Student: The target is immunity protein 50 of a polymorphic toxin system from Burkholderiaceae, and the binder is a 63-residue minibinder.

Target sequence: MSERAVPWEPLATVNYPCPRLEFQFSDDDDLRVVMHFSELNTGDKPQKQDLELRFSGVIGLRWVPEFQGSIVQPPVPSRPKCQEGAWARWVLPVVVVENSTWLSQYMDLPGTENRQHFSIVCMEDLLDVIAVADVRVVWIARD

Starting binder: MDRRMRFILNGNVLEIIKPEGAKVKMTLDKEEQILTIKVKDPDGKKYEVKVDLKKGEIKIKEL

The two are predicted to dock like this:
Amino acid sequence: MSERAVPWEPLATVNYPCPRLEFQFSDDDDLRVVMHFSELNTGDKPQKQDLELRFSGVIGLRWVPEFQGSIVQPPVPSRPKCQEGAWARWVLPVVVVENSTWLSQYMDLPGTENRQHFSIVCMEDLLDVIAVADVRVVWIARD
Amino acid sequence: MDRRMRFILNGNVLEIIKPEGAKVKMTLDKEEQILTIKVKDPDGKKYEVKVDLKKGEIKIKEL
Repeated sequence: MSERAVPWEPLATVNYPCPRLEFQFSDDDDLRVVMHFSELNTGDKPQKQDLELRFSGVIGLRWVPEFQGSIVQPPVPSRPKCQEGAWARWVLPVVVVENSTWLSQYMDLPGTENRQHFSIVCMEDLLDVIAVADVRVVWIARD
Repeated sequence: MDRRMRFILNGNVLEIIKPEGAKVKMTLDKEEQILTIKVKDPDGKKYEVKVDLKKGEIKIKEL
């Protein structure tokens, strides 16, 4: 079975650009990812500006800093694109990789059956995470 | 499975395999393209890992 990038349901309707992200492991061993949707992606009306994703049980991380201009192949198969509106050319910022060969390397470990391979794309970075499927999603109001 | 944190650099793709209980802090200098990773493994041993993304090099220093 080949790898396939599918929409991740909590963000399946988020289809506009994210110029950059930040990530940090917190003191409780979660990975906090903050996705910064810039003012440029809203045109007439602001969208939610920042999105915090908190991943638990992280066992793998793949990061491509400064992705733009890189000739490294994408970490996932072709990603779904926006279906409607001004952002029809943008990809979904977070997808799940089905049949992930990377995730399959961990299948023999105890307690890994509930992990997923998440792939996060912004304009500057690619970040892939193997973590527990139950991800906390928080929109951060910008002042 | 290796119980230590592992770092694998393929071109400019950095892969990190993180065991439970490892504490990690990352700082990226985008101008110099150097990633500094400070690790405290589950046994309390501390490392500093520097990834030079321009040269494709990883250097590990015990702290």

Where do they meet?

Tutor: Along a target strand running from Ile59 to Val64, with Phe23, Phe25 and Trp102 nearby. The binder's second strand pairs with it through backbone hydrogen bonds, while its third strand lies against the two phenylalanines. Every structure and outcome here reflects a computed picture of the interface, with no laboratory measurement behind it.

Student: What happens with Leu14Ile and Lys18Glu together, in the binder's second strand?

Tutor: Predicted affinity is far lower. Leu14 and Lys18 originally make backbone hydrogen bonds to target Trp63 and Ile59, and Lys18 also rests on target Phe25 and forms a salt bridge with target Asp29. The variant cannot be placed reliably. Glutamate might repel Asp29, but the two substitutions' effects cannot be separated.

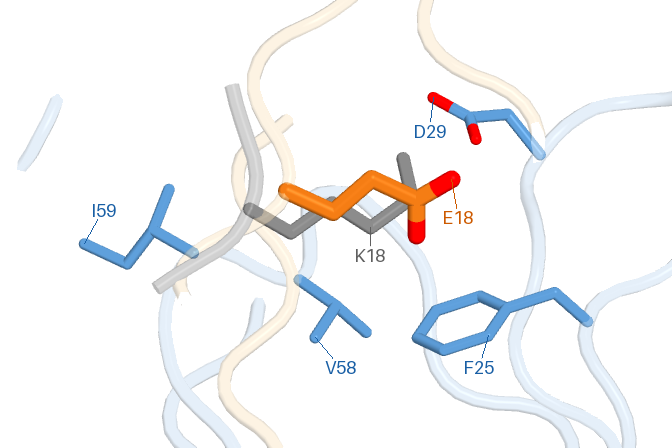
Lys18Glu overlaid on the earlier pose, with the old side chain gray, the new one orange, and target Phe25, Asp29, Val58 and Ile59 blue. These views use one predicted model apiece and draw its polar contacts as dashes; only those that persist from model to model count as bonds in the text.

Student: And Val13Ser, on the same strand?

Tutor: It is predicted to be neutral. Valine sits against target Val64 and Val72, whereas serine only grazes target Trp63 and Val64. The valine's hydrophobic contacts seem dispensable, or small shifts elsewhere make up for them.

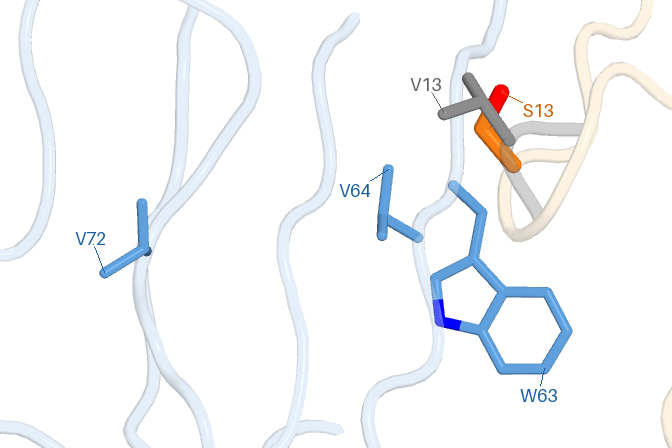
Val13Ser with target Trp63, Val64 and Val72.

Student: What about Val13Arg?

Tutor: Predicted affinity is essentially unchanged, so the starting design remains the running best. Arginine lies against target Arg62 and Val64, bringing two positive charges close. The packing may offset the repulsion, although several contacts elsewhere change too.

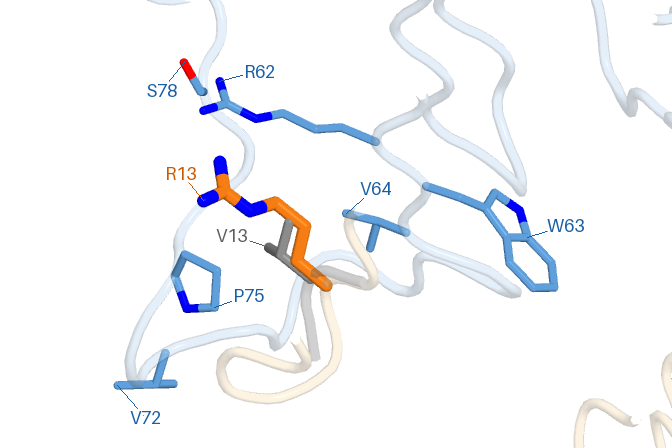
Val13Arg among target residues including Arg62, Trp63, Val64 and Val72.

Student: How does Leu28Phe fare, in the third strand?

Tutor: Predicted affinity is higher, and this variant becomes the running best. Leucine scarcely reaches target Trp63 and Pro65, while phenylalanine settles against Trp63. The larger, flat ring probably covers the tryptophan better. Binder Met26 also gains contact with target Phe25 and a backbone hydrogen bond to target Gln24.

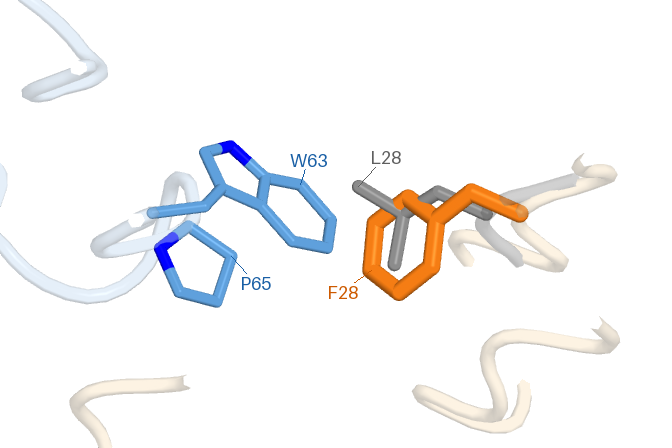
Leu28Phe beside target Trp63 and Pro65.

Student: With Phe28 carried forward, what does Leu14His do?

Tutor: It is predicted to be strongly deleterious. Leu14 pairs with the backbone of target Trp63, but with histidine no dependable arrangement emerges. Histidine has the same backbone groups, so that bond alone cannot explain it. Perhaps a hydrophobic side chain is needed to hold the strand in position.

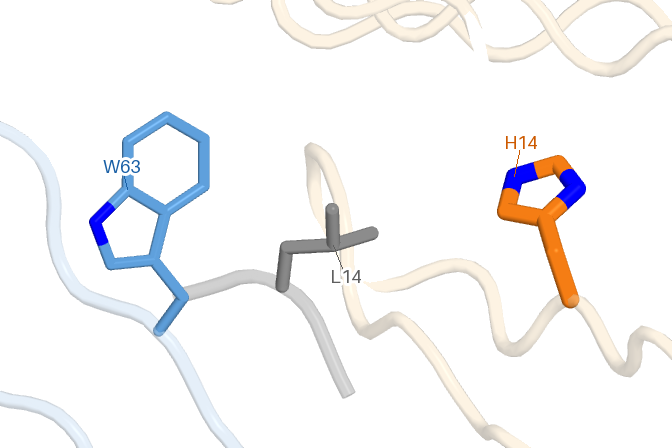
Leu14His superimposed on the earlier pose, next to target Trp63.

Student: And Pro42Val, in a binder loop?

Tutor: This substitution is predicted to be neutral and is not kept. Neither residue makes lasting contact with the target. Elsewhere, binder Glu20 gains a salt bridge to target Arg115 while binder Glu15 loses one to target Arg62, possibly an even trade.

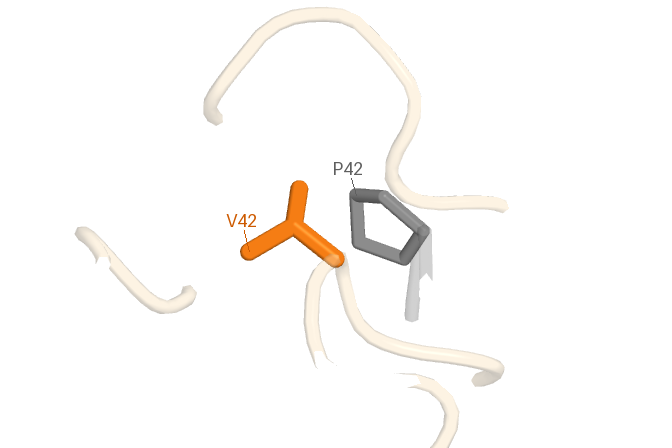
Pro42Val, with no target residue near enough to draw.

Student: What about Ala22Ser with Met26Leu, both in the third strand?

Tutor: Predicted affinity is much lower. Position 22 only brushes target Asp29, before and after. Met26 touches target Phe23 and Phe25 and makes a backbone hydrogen bond to target Gln24, whereas leucine here retains just Phe23. Those losses may matter, but this variant cannot assign the blame to either substitution.

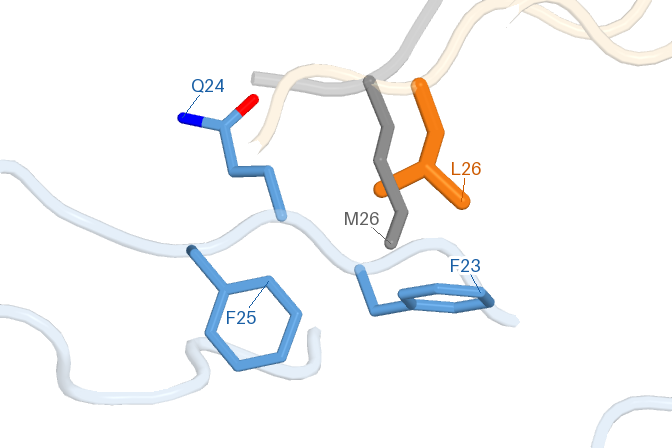
Met26Leu with target Phe23, Gln24 and Phe25.

Student: Then what does Met26Leu do alone?

Tutor: It is predicted to be deleterious, though less so than the pair, which suggests that Ser22 adds a cost there. Leucine preserves methionine's contacts with target Phe23, Gln24 and Phe25, and binder Met1 gains one with target Leu109, so the contacts do not explain the decline. Branched leucine may simply fit these surroundings less well than flexible methionine.

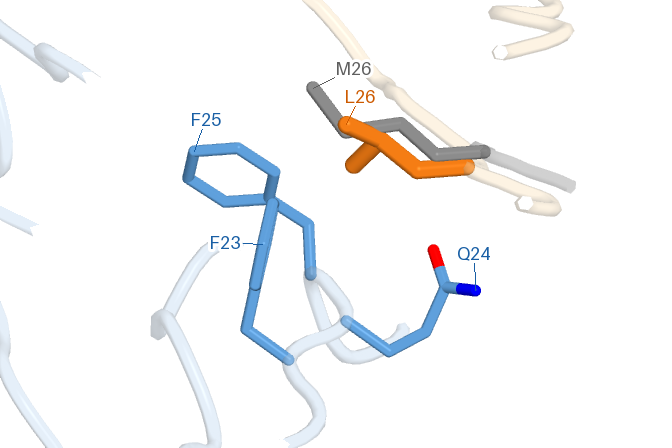
Met26Leu alongside the target's Phe23, Gln24 and Phe25.

Student: Suppose Met26Leu comes with Val24Met, on the same strand?

Tutor: Predicted affinity is again lower than for the running best. Position 24 meets target Phe25 as either valine or methionine, but Leu26 keeps only target Phe23, giving up Phe25 and the bond to Gln24. Binder Phe28 does gain target Pro65. The longer Met24 could be competing with Leu26 for room near Phe25.

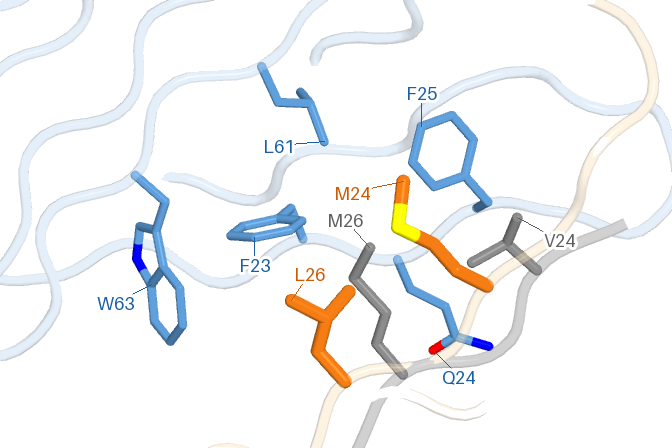
Val24Met and Met26Leu with target Phe23, Gln24, Phe25, Leu61 and Trp63.

Student: Back in the second strand, how does Ile16Tyr do?

Tutor: Tyrosine is predicted to be severely deleterious. Ile16 both pairs with the backbone of target Leu61 and nestles against that residue, and the variant has no trustworthy placement. A bulky ring with a polar tip probably cannot fit where the two strands come together.

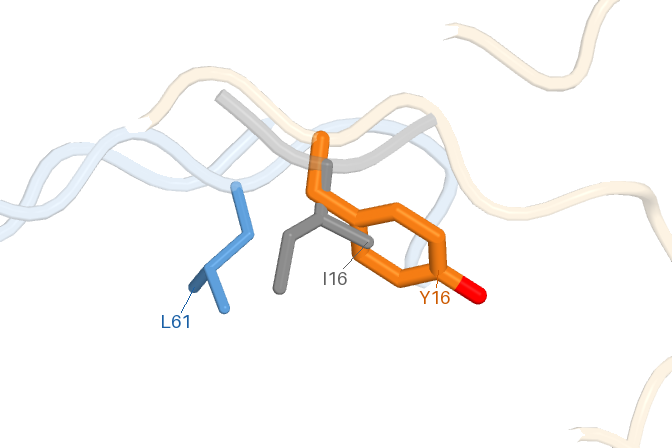
Ile16Tyr overlaid on the earlier pose, beside target Leu61.

Student: What about Val13Glu together with Leu35Val, a fourth-strand substitution?

Tutor: The pair is predicted to be beneficial, and both join Phe28 in the running best. Glu13 keeps valine's contact with target Val64 and adds target Arg62, whose positive charge should suit it, although they form no salt bridge. Val35 touches target Trp63, as leucine does. Binder Phe28 gains target Pro65, and binder Met26 trades target Gln24 and Phe25 for Trp63. The smaller valine may let its neighbours repack, but neither substitution can be credited alone.

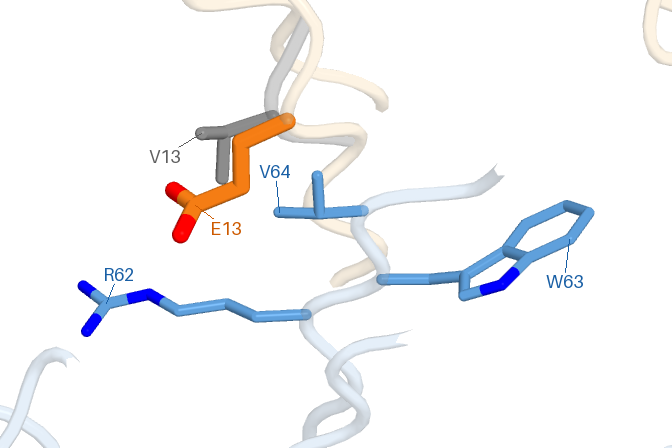
Val13Glu with target Arg62, Trp63 and Val64.

Student: On that design, what does Val24Ile do?

Tutor: It lowers predicted affinity. Both side chains lean on target Phe25, but the binder now sits differently. Even one extra carbon may be more than the original arrangement accommodates.

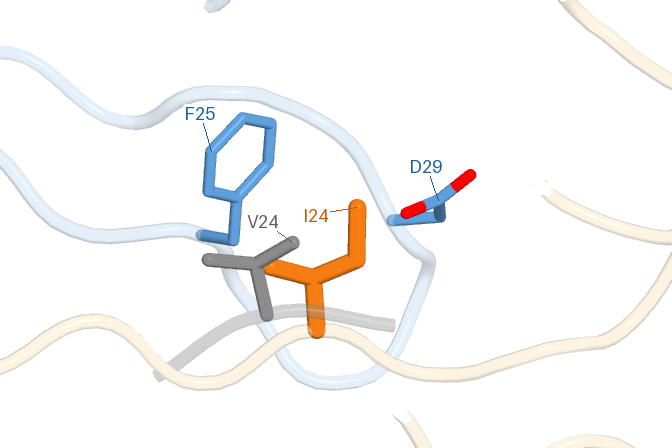
Val24Ile near target Phe25 and Asp29.

Student: And Leu14Glu?

Tutor: Predicted affinity is far lower. In place of leucine's backbone pairing with target Trp63, there is no credible docked structure to inspect. Together with histidine, and less cleanly isoleucine, this suggests that leucine's shape and hydrophobicity support the binder's pairing strand.

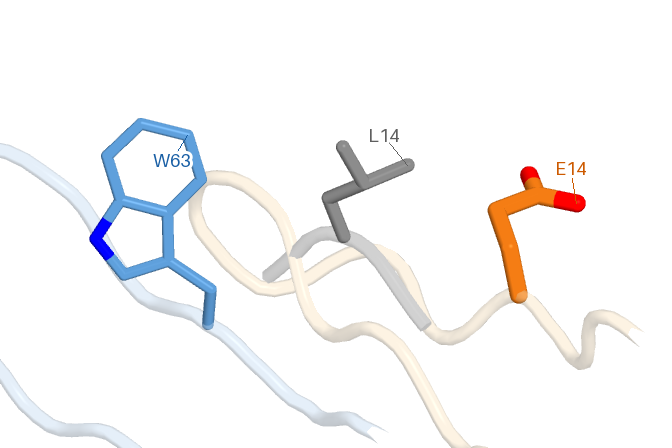
Leu14Glu superimposed on the earlier pose, with target Trp63.

Student: What does Met26Leu do now that Glu13 and Val35 are present?

Tutor: Here predicted affinity is higher, and Leu26 enters the running best. Methionine in this background touches target Phe23 and Trp63. Leucine keeps both and recovers target Phe25 and the backbone hydrogen bond to target Gln24, while binder Arg3 gains contact with target Tyr106. The same substitution thus has opposite predicted effects in two backgrounds. Plausibly Val35 leaves room for leucine's branch, though a role for Glu13 cannot be excluded.

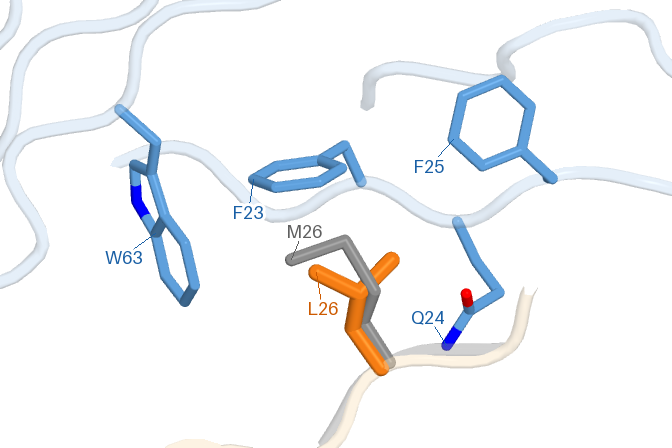
Met26Leu with target Phe23, Gln24, Phe25 and Trp63.

Student: How about the loop substitution Glu20Val, combined with Val24Met?

Tutor: That combination is predicted to be deleterious. Position 20 has no persistent target contact in either form. Met24 keeps valine's contact with target Phe25 and adds backbone hydrogen bonding to target Asp27, but the binder changes its placement, which may cost more than the new bonding returns.

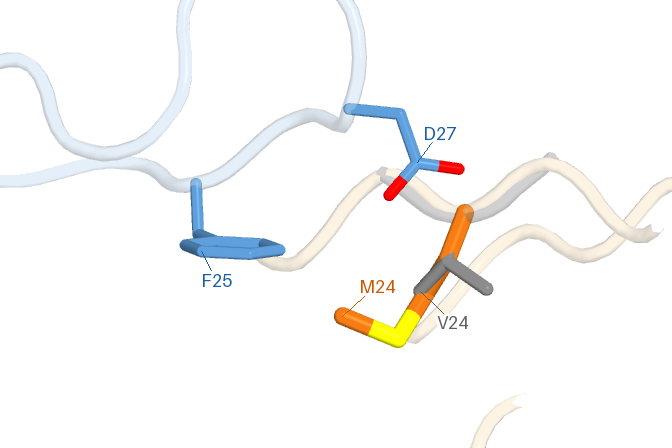
Val24Met with target Phe25 and Asp27, the old binder overlaid on the new pose.

Student: And Val24Met by itself?

Tutor: Predicted affinity is lower here too, so the decline does not require Val20. Methionine again touches target Phe25 and pairs with the backbone of target Asp27 in an altered pose. As with isoleucine, extra bulk seems to displace the binder. A new hydrogen bond does not guarantee a better interface overall.

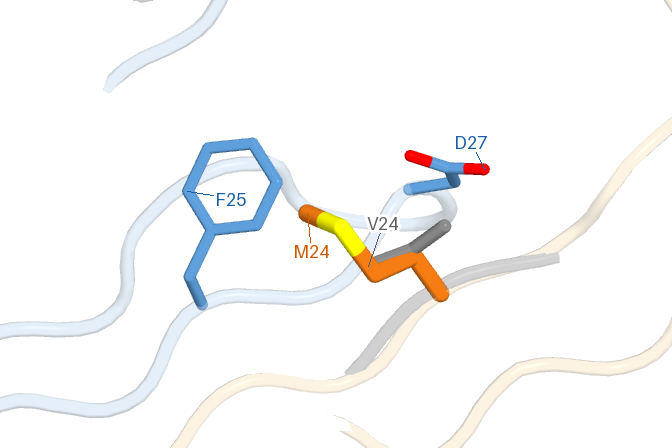
Val24Met beside target Phe25 and Asp27, with the previous binder superimposed on the new pose.

Student: What happens next door, with Lys25Glu?

Tutor: It is predicted to be strongly deleterious. Lysine only skims target Gln24, while glutamate rests against target Ser26 in a rearranged complex. So slight an original contact hardly explains the drop. One possibility is that reversing the charge is unfavorable near the target's acidic Asp27, Asp28 and Asp29.

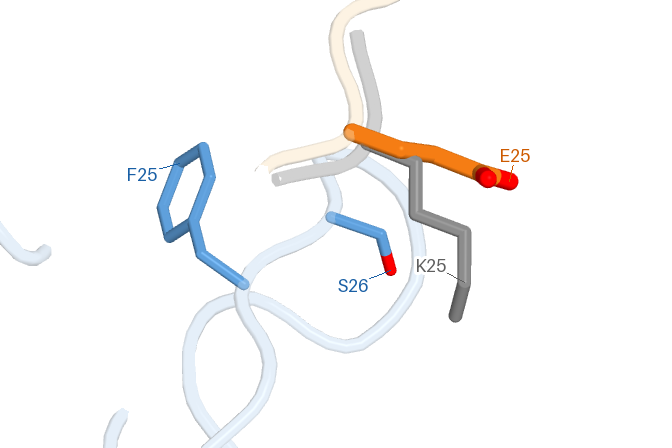
Lys25Glu with target Phe25 and Ser26, the old binder placed on the new pose.

Student: And Leu53Val, in a loop near the binder's C-terminus?

Tutor: Valine gives lower predicted affinity. Leucine just reaches target Pro65, and the shorter side chain has no consistent target contact. Meanwhile binder Ile17 replaces binder Arg3 against target Tyr106. Leucine's length may help at the rim or within the binder, but the contacts give only weak evidence.

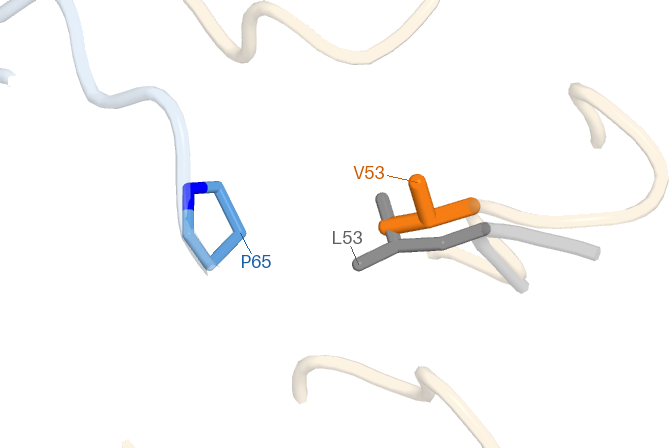
Leu53Val near target Pro65.

Student: What about Val24Met with Lys50Ile, a fifth-strand substitution?

Tutor: This variant is predicted to be deleterious. Neither lysine nor isoleucine at position 50 holds a target contact. Met24 retains target Phe25 and adds the backbone pairing with target Asp27, once more in a changed pose. The resemblance to Val24Met alone points to methionine as the likely cause.

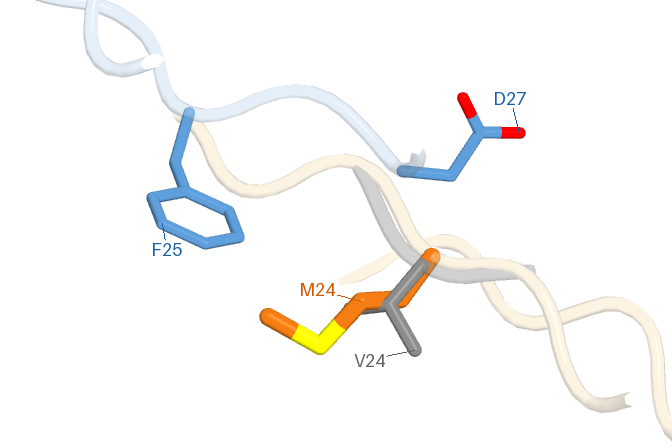
Val24Met near target Phe25 and Asp27, with the earlier binder aligned to the new pose.

Student: Which design is best overall?

Tutor: The one carrying Val13Glu, Met26Leu, Leu28Phe and Leu35Val. Its predicted affinity is far higher than the starting design's, and its interface is modelled with confidence.

Final binder: MDRRMRFILNGNELEIIKPEGAKVKLTFDKEEQIVTIKVKDPDGKKYEVKVDLKKGEIKIKEL

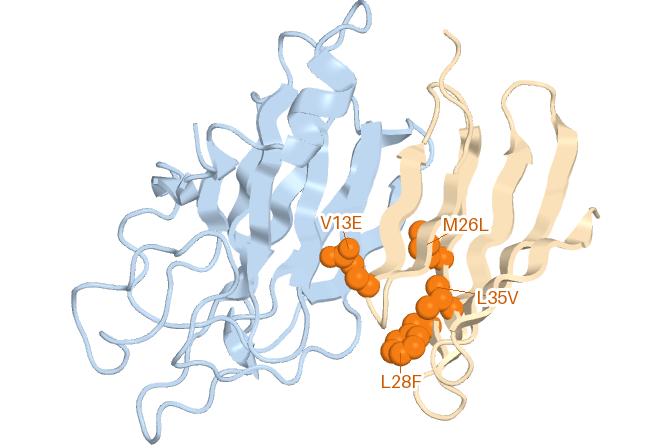
The whole final complex, with the target pale blue, the binder pale orange, and side chains that differ from the start as orange spheres.

Student: So what does this target want from a binder?

Tutor: The predictions favor a strand that pairs with the target's own, with binder Leu14, Ile16 and Lys18 bonding to the backbones of target Trp63, Leu61 and Ile59. Complementary charges accompany it: binder Lys18 meets target Asp29, and binder Glu15 forms a salt bridge with target Arg62 and a hydrogen bond with target Trp102. Binder position 13 is tolerant, with glutamate a reasonable choice.

They also favor a closely fitted hydrophobic surface. On the binder, that means an aromatic ring at 28 against target Trp63, a small valine at 24 against target Phe25, and leucine at 26 spanning target Phe23, Phe25 and Trp63. That leucine is favored only in the background containing Val35 and Glu13, so neighbouring side chains are best judged together.

On the binder, the predictions argue against polar or charged replacements for Leu14, a bulky ring at 16, larger side chains at 24, and shortening Leu53. They also disfavor negative charge at 25, and possibly at 18, near the target's run of aspartates.